Q: An arginine stands beside a largely hydrophobic patch of helices on the target, a bacterial transcriptional regulator of the BlaI/MecI/CopY family. The binder is an 80-residue helical miniprotein.

Target sequence: MVSPGRRDGDSETRNRAGEGIVNELPQLSRREREVMDIVHQAGTVTAAQIRDRMAEPPTYSAVRSVLRILVNKGHLVSEQDGARYLYAPTVPASRARRSAMRHVVKTFFGGSVEGAVAALLDLEDTKLSPEERARIEALIERASREGR

Starting binder: MTEEEREELKRKFRKIIRKLEEGPKPGEKEEIIKELKEIGKKYLREPIALDIYIAIFYLMAGKVELAIYFMRLALKELES

A model of the two together, with the target as the first chain:
């Protein structure tokens, strides 16, 4: 039992996937959780791509219904892309940037910021002043270290 | 950055996003990476620089959809 009165005004402050405020708050259904896991793993995806990755795929209409619910709950954002919609997790843009940089450095460059910068700059293609190189390195290192 | 530069970047980013969505032809991904490297260097102090470098890394890793996502974040920054 938390101090009386706190819960009434607190429901909107922890609107993050999987974090919620307390255990009695609405939780994602099994289908909703599966969809969120797929979107978090893949990033930006269509409803068809999500359906193809579900273990026991429901109808396309059912997948679209789950996606609509997740958008309404604030867990996903959608954007029209021609004749189709793309879905991505709702996260602050600054967090998405830092998490992506950390993911890139860790997964593709073995945790080496120096390796990532070297690959980016290609010694033969780029003539950078020492100042420009240092700024690029600082940008990548800061984003990688602050990734959550 | 000037208003003219901003409008030119918006046009470039829209074109790049379209090419990536359509599936870049052989050699086109490398050309896009080269173009994005030059833009990132020129506008290194601008808020879009981080989005550009993330997109480059994802293109190098073959993760085209993730690259598109960050290109759209950069475009949205220019449109604000």
């Amino acid at each position: 039992m938390v101090s009386p009165g706190r819960r009434d005004g607190d429901s909107e402050t922890r609107n993050r996937a999987g974090e919620g405020i307390v255990n009695e708050l609405p939780q994602l259904s099994r289908r909703e959780r599966e969809v969120m896991d797929i979107v978090h793993q893949a990033g930006t995806v269509t409803a068809a791509q999500i359906r193809d990755r579900m273990a026991e795929p429901p109808t396309y209409s059912a997948v679209r219904s789950v996606l609509r619910i997740l958008v309404n709950k604030g867990h996903l954002v959608s954007e029209q892309d021609g004749a189709r919609y793309l879905y991505a997790p709702t996260v602050p843009a600054s967090r998405a940037r830092r998490s992506a940089m950390r993911h890139v450095v860790k997964t593709f460059f073995g945790g080496s910021v120096e390796g990532a910068v070297a690959a980016l700059l290609d010694l033969e293609d780029t003539k950078l002043s020492p100042e420009e190189r240092a700024r690029i390195e600082a940008l990548i290192e800061r984003a990688s270290r602050e990734g959550r | 950055m000037t208003e003219e530069e901003r409008e030119e970047l918006k046009r470039k980013f829209r074109k790049i996003i379209r090419k990536l969505e359509e599936g870049p032809k052989p050699g086109e991904k490398e050309e896009i990476i080269k173009e994005l490297k030059e833009i990132g260097k020129k506008y290194l102090r601008e808020p879009i620089a981080l989005d550009i470098y993330i997109a480059i890394f994802y293109l190098m890793a073959g993760k085209v959809e993730l690259a598109i996502y960050f290109m759209r974040l950069a475009l949205k920054e220019l449109e604000s």

How do the two fit together?

A: Every structure and binding effect here is computed, not measured. That arginine is the target's R97, which pairs with the binder's D51. The binder's third helix lays Y53, I54, F57 and Y58 across the patch, with its second and fourth helices on either side. Each variant is compared with the running best, initially this starting design.

Q: Is the binder with D to S at position 51 and Y to M at position 53 predicted to be a poorer binder?

A: Yes, far poorer, with no reliable docked arrangement. In the starting design, D51 forms a salt bridge with the target's R97, while Y53 rests against the target's L120, I136 and L139. Serine has no charge and methionine no broad ring, so either loss could be responsible. Neither substitution is kept.

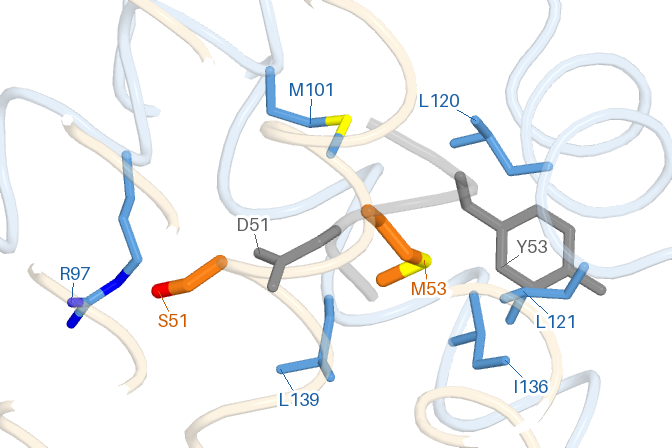
Positions 51 (D to S) and 53 (Y to M) with target R97, L120, I136 and L139, showing old side chains in gray, new ones in orange and target residues in blue. Dashes in these pictures mark polar contacts in a single prediction; the discussion ignores those that don't recur across predictions.

Q: With F to Y at position 57, would the binder be expected to hold the target more firmly?

A: No, much less firmly, and its placement becomes uncertain. The binder's F57 sits in a pocket lined by the target's M101, V104, F109, A116, L120 and I140. Tyrosine adds only a hydroxyl, but that group probably finds neither room nor a hydrogen-bonding partner in such greasy surroundings. F57 stays.

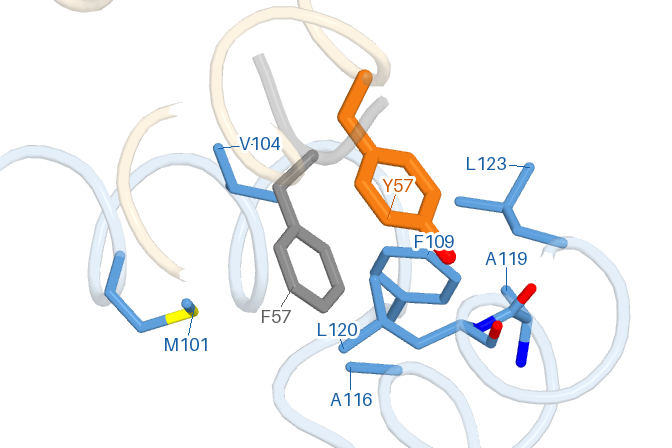
F to Y at position 57, among target residues including M101, V104, F109 and L120.

Q: Is predicted binding lower or higher after E to A at position 22 and A to K at position 61?

A: Higher, and this becomes the running best. Binder position 22 has no lasting contact with the target in either form. A61 touches the target's F108, whereas K61 reaches F109 too, plausibly by laying the hydrocarbon part of its side chain along the rings. The binder's K41 also gains a hydrogen bond to the backbone of target K127. Since the substitutions arrive together, neither can take sole credit.

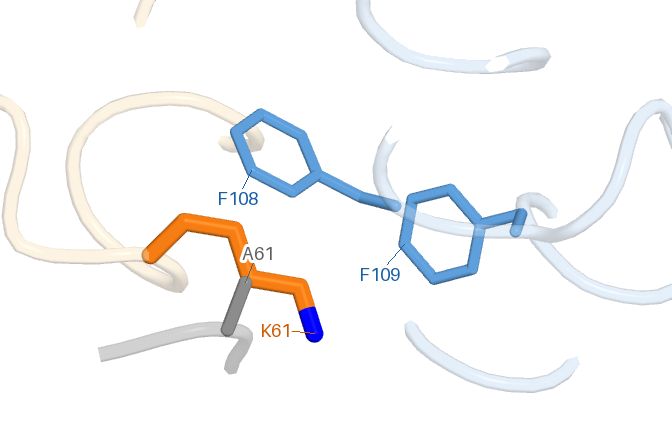
A to K at position 61, with target F108 and F109.

Q: Is the variant with I to L at both positions 32 and 54 worse at binding than the running best, as modelled?

A: Yes, far worse, with no dependable complex. The binder's I32 lies away from the interface, but I54 nestles against the target's R97, A100 and M101. Leucine branches one carbon farther from the backbone and may fit that spot badly, though this pair cannot show which substitution matters. Both are dropped.

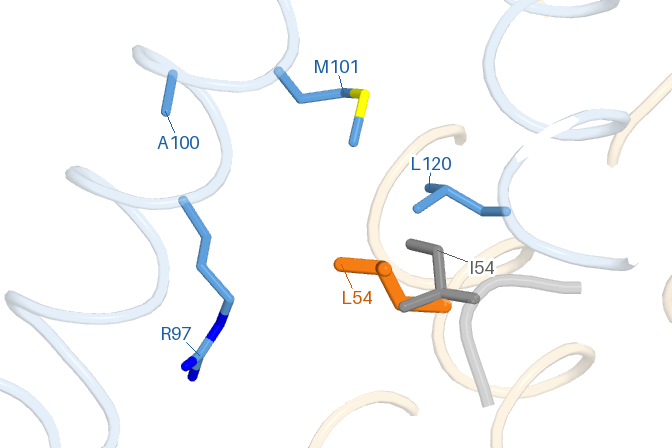
I to L at position 54, with target R97, A100, M101 and L120.

Q: State whether E to V at position 65 is predicted to be favourable or unfavourable for binding.

A: Strongly unfavourable, and the binder no longer settles convincingly on the target. Its E65, in the fourth helix, has no steady partner on the target, so the contacts do not explain the result. Valine is a weaker helix former and might disturb the binder itself. E65 remains.

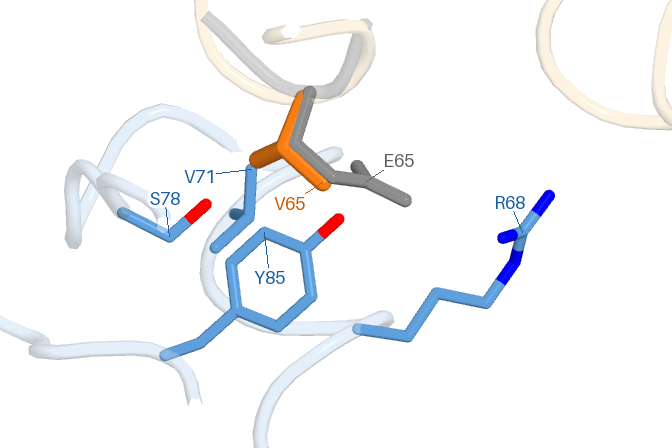
E to V at position 65, laid onto the earlier design's pose, with target R68, V71, S78 and Y85.

Q: Is the variant with I to L at position 54 and K to M at position 63 a poorer binder in the predictions?

A: Yes, much poorer, and its docking is unresolved. Besides reshaping the side chain that meets target R97, A100 and M101, it alters the binder's K63, a loop residue leaning on target F108. Methionine keeps the length but loses the charge. Suspicion grows around L54, now shared by two setbacks, and the running best stands.

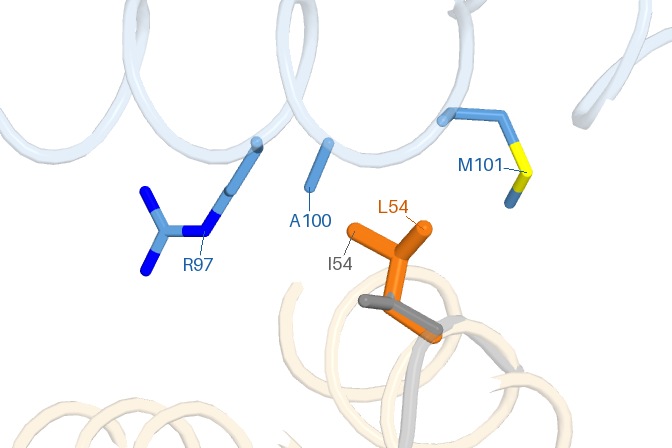
I to L at position 54, overlaid on the earlier pose, beside target R97, A100 and M101.

Q: With K to A at position 37 and I to L at position 54, would the modelled grip be firmer?

A: No, far weaker, with no trustworthy placement. The binder's K37 hydrogen-bonds to the backbone of target L120 and lies against L120, L123 and T126. Alanine cannot make that side-chain bond, but with L54 also present, its own effect is unreadable. The pair is discarded.

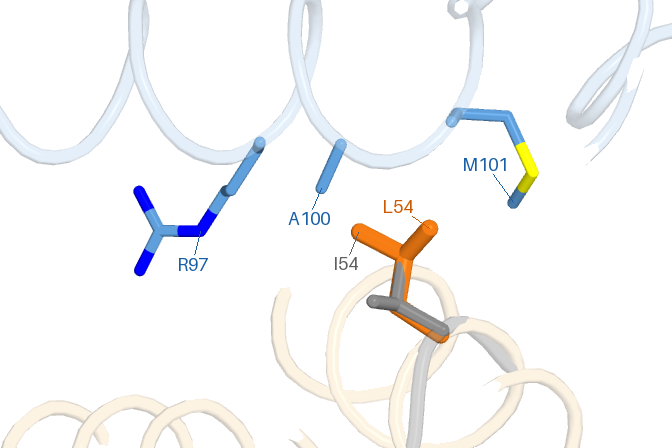
Target R97, A100 and M101 around I to L at position 54, with the variant laid onto the earlier pose.

Q: Is predicted binding lower or higher after E to W at position 77?

A: Much lower, and no clear binding arrangement emerges. In the running best, the binder's E77 reaches from the fourth helix to form a salt bridge with target R97. Tryptophan removes the charge and adds a bulky ring, and either could unsettle that edge of the interface. E77 is retained.

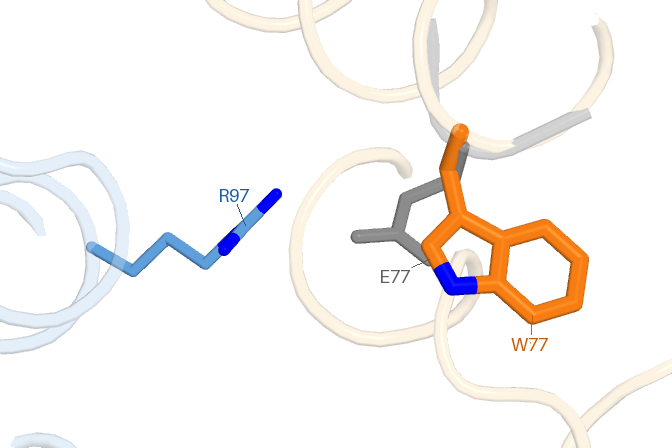
E to W at position 77, overlaid on the earlier pose, with target R97.

Q: Is the variant with G to A at position 40 and I to L at position 54 expected to be worse at binding?

A: Yes, far worse, again without a credible complex. The binder's G40, in the second helix, makes no persistent target contact. Alanine usually suits a helix, but any benefit is invisible alongside the change facing target R97, A100 and M101. Neither carries forward.

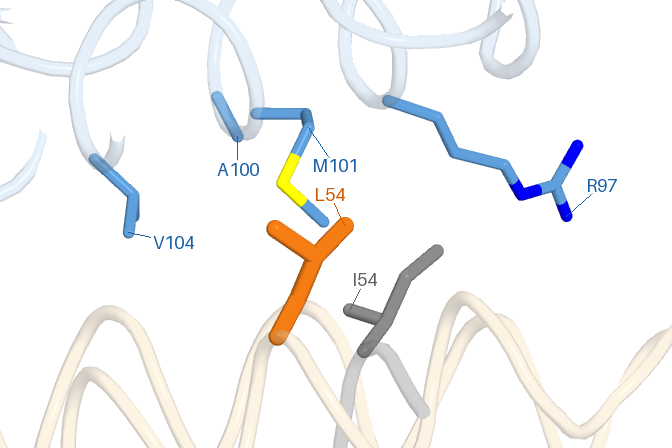
I to L at position 54, with target R97, A100, M101 and V104.

Q: State whether I to L at position 54, on its own, is computed to be favourable or unfavourable.

A: Strongly unfavourable. This substitution alone is enough to leave the binder's placement uncertain, so the earlier pairs say little about its companions. Isoleucine and leucine have the same size and similar hydrophobicity, which suggests that the surface formed by target R97, A100 and M101 selects for shape. I54 stays.

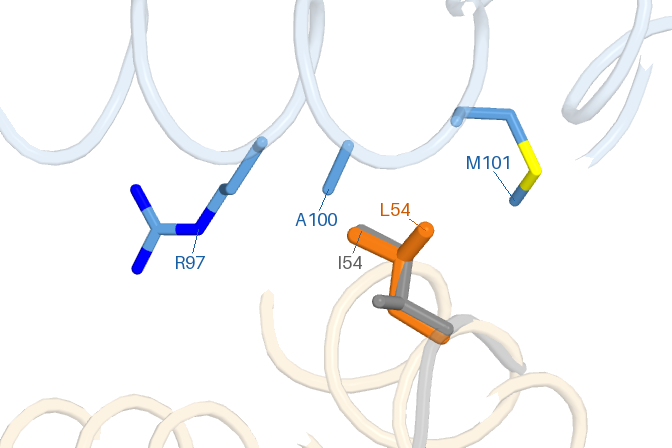
I to L at position 54, set onto the earlier design's pose, facing target R97, A100 and M101.

Q: Is the variant with A to F at position 49 predicted to be a poorer binder than the running best?

A: Yes, far poorer, with no settled position on the target. The binder's A49, early in the third helix, only grazes target L139. That could look like an invitation to add bulk, but a phenyl ring probably crowds the target or the binder's own helices. Alanine is kept.

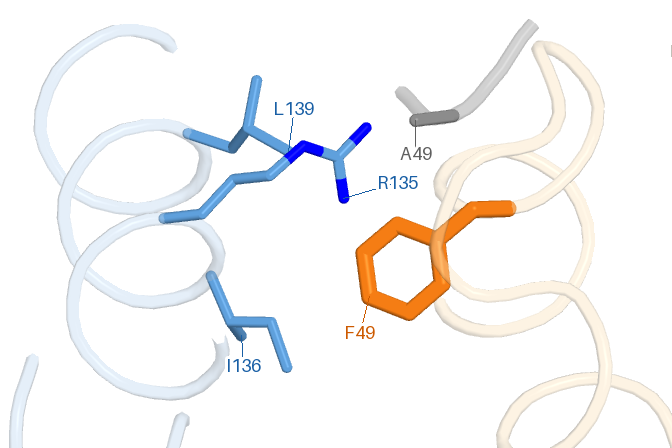
A to F at position 49, with target R135, I136 and L139.

Q: With D to K at position 51, would the binder be expected to hold on more firmly?

A: No, much less firmly, and the docking becomes unreliable. The binder's D51 both touches target R97 and balances its charge, whereas lysine would bring positive against positive. Along with the earlier serine variant, this suggests that an acid belongs here, and D51 stays.

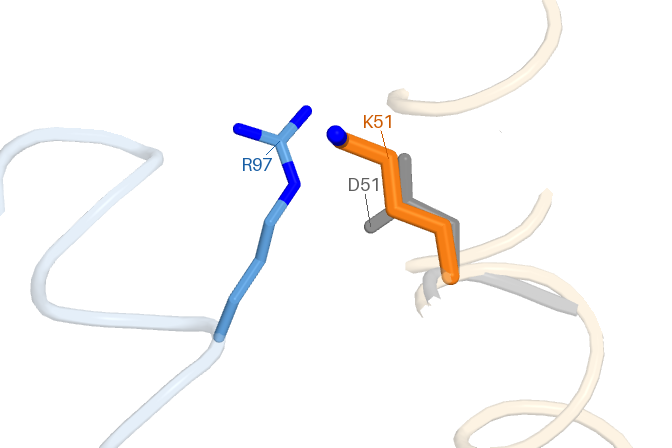
D to K at position 51, laid onto the earlier pose, next to target R97.

Q: Is modelled binding lower or higher after K to Y at position 37 and R to Y at position 72?

A: Much lower, with no well-defined complex. A rigid ring replaces the binder's flexible K37 beside target L120, L123 and T126, where it may be too bulky. The binder's R72 has no regular target contact, but forms an internal salt bridge with E79 in the starting design, which tyrosine cannot do. The blame cannot be divided, and both are dropped.

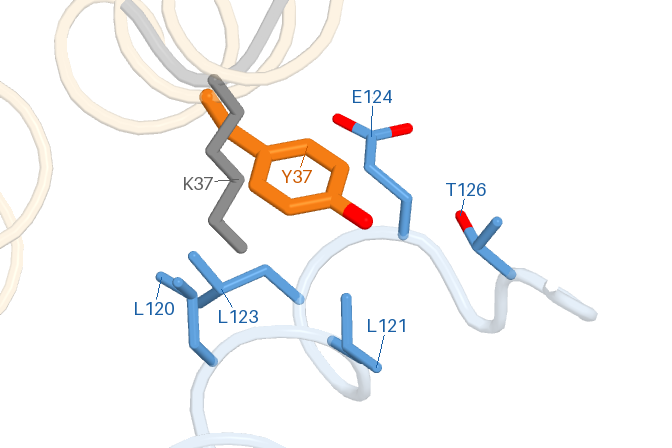
K to Y at position 37, with target L120, L123, E124 and T126.

Q: Is the variant with only K to A at position 37 worse at binding in the predictions?

A: No, it is better, and becomes the running best. The hydrogen bond to target L120 goes, and A37 touches target E124 instead. Elsewhere, the binder's I33 meets target L123, its L44 meets target E132, and its Y58 gains a hydrogen bond to the backbone of target A100. A small side chain seems to let the surfaces settle together, outweighing the lost bond. Its earlier pairing with L54 conceals this benefit.

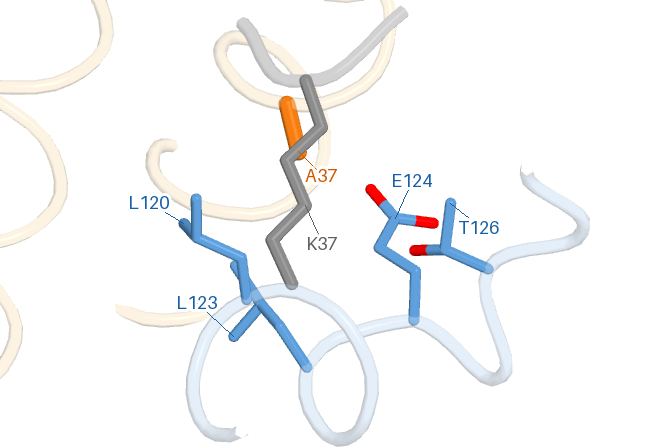
K to A at position 37, with target L120, L123, E124 and T126.

Q: State whether F to L at position 70 is predicted to be favourable or unfavourable.

A: Strongly unfavourable, leaving the bound arrangement in doubt. From the fourth helix, the binder's F70 covers the target's A96, R97 and A100. Those small alanines leave a surface suited to a flat ring, and leucine probably covers too little of it. F70 remains.

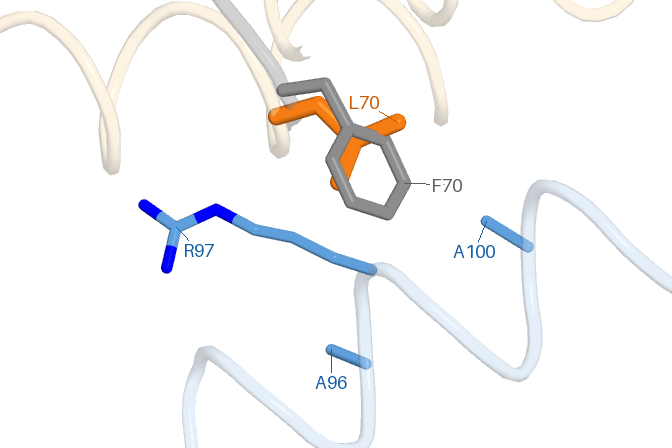
F to L at position 70, overlaid on the earlier pose, with target A96, R97 and A100.

Q: Now that A37 is in place, is the variant with I to L at positions 32 and 54 a poorer binder, as computed?

A: Yes, far poorer, and once more it finds no reliable placement. The binder's I32 is still outside the interface, and I54 still meets target R97, A100 and M101. The improvement at position 37 does not rescue this pair, so both isoleucines stay.

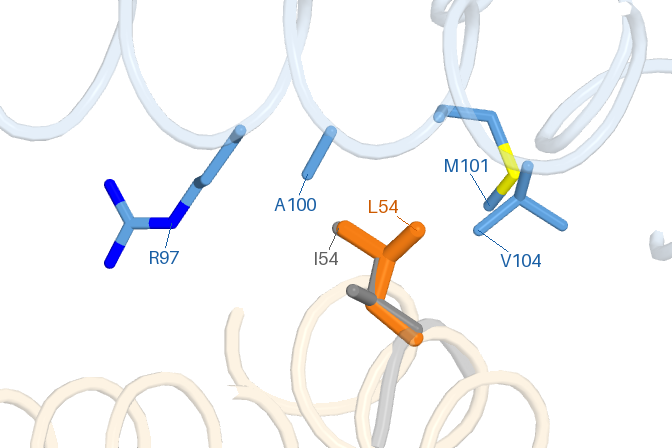
I to L at position 54, laid onto the earlier pose, with target R97, A100, M101 and V104.

Q: With E to R at position 38 and L to I at position 50, would the predicted hold be firmer?

A: Yes, firmer, giving a new running best. The binder's E38 lies near the like-charged target E124, while R38 has no steady target contact, so relief of repulsion is plausible. I50 touches the same target residues as L50, namely R97, L139 and A143, perhaps with a better fit. Either substitution may supply the gain, which comes despite the binder's Y58 losing its bond to the backbone of target A100.

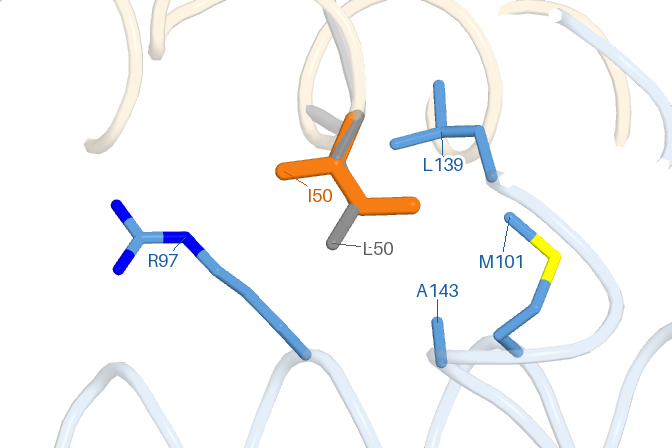
L to I at position 50, with target R97, M101, L139 and A143.

Q: Is computed binding lower or higher after A to I at position 49 and Y to T at position 58?

A: Much lower. The binder's Y58 spreads over target A100, H103, V104 and F108 and hydrogen-bonds to H103, whereas T58 merely brushes V104. I49 makes no more of target L139 than alanine does. The binder's I56 picks up target L120, but its K41 no longer rests on target E132. Losing the tyrosine is the likelier cause, although it is not isolated. Neither substitution is kept.

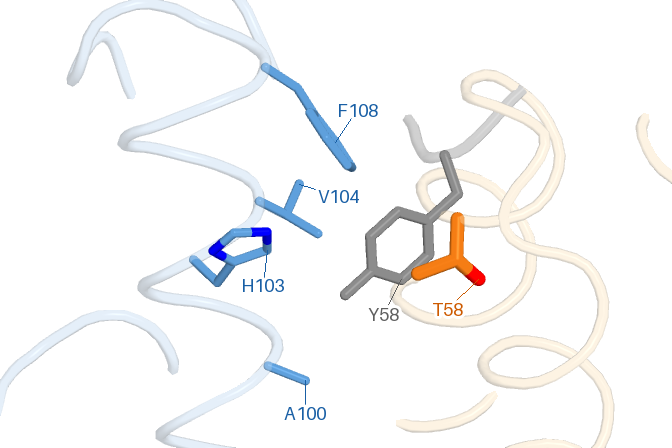
Y to T at position 58, with target A100, H103, V104 and F108.

Q: Is the variant with A to G at position 49 expected to be worse at binding than the running best?

A: Yes, worse. The light touch on target L139 disappears, and a contact between the binder's K61 and target F109 does not compensate. Glycine may also loosen the third helix. With the larger residues faring badly too, alanine seems the best-suited size, and it stays.

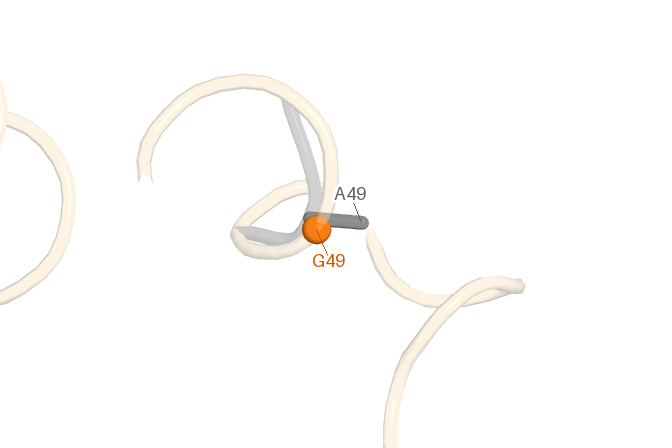
A to G at position 49, with the old binder laid onto the new pose and no target residue close enough to draw.

Q: Which design is best overall?

A: The one carrying E to A at position 22, K to A at position 37, E to R at position 38, L to I at position 50 and A to K at position 61. It is predicted to bind far better than the starting design, with a confidently modelled interface.

Final binder: MTEEEREELKRKFRKIIRKLEAGPKPGEKEEIIKELARIGKKYLREPIAIDIYIAIFYLMKGKVELAIYFMRLALKELES

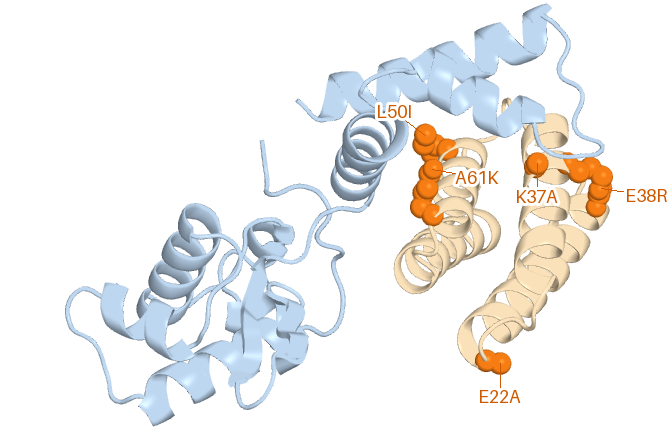
The final complex, with the target in pale blue, the binder in pale orange and side chains that differ from the start as orange spheres.

Q: What does this target want from a binder?

A: The predictions favour a precisely shaped hydrophobic face on the binder's third helix. That means phenylalanine at 57 for the pocket around target M101, V104 and L120, and isoleucine at 54 against target A100 and M101. The best design also keeps tyrosines at 53 and 58, the latter bonding to target H103, though both are changed only in pairs. Around target R97, the predictions favour acids at binder positions 51 and 77 and an aromatic ring at 70.

At the rim, they favour alanine at binder positions 37 and 49. With less certainty about individual credit, they also favour isoleucine at 50, lysine at 61 beside target F108, and no acid at 38 near target E124.

The changes to avoid in the binder are a hydroxyl at 57, leucine at 54 or 70, a positive charge at 51, tryptophan at 77, and either bulk or glycine at 49. Valine at 65 is also disfavoured, showing that a position with no steady target contact can still matter for predicted binding.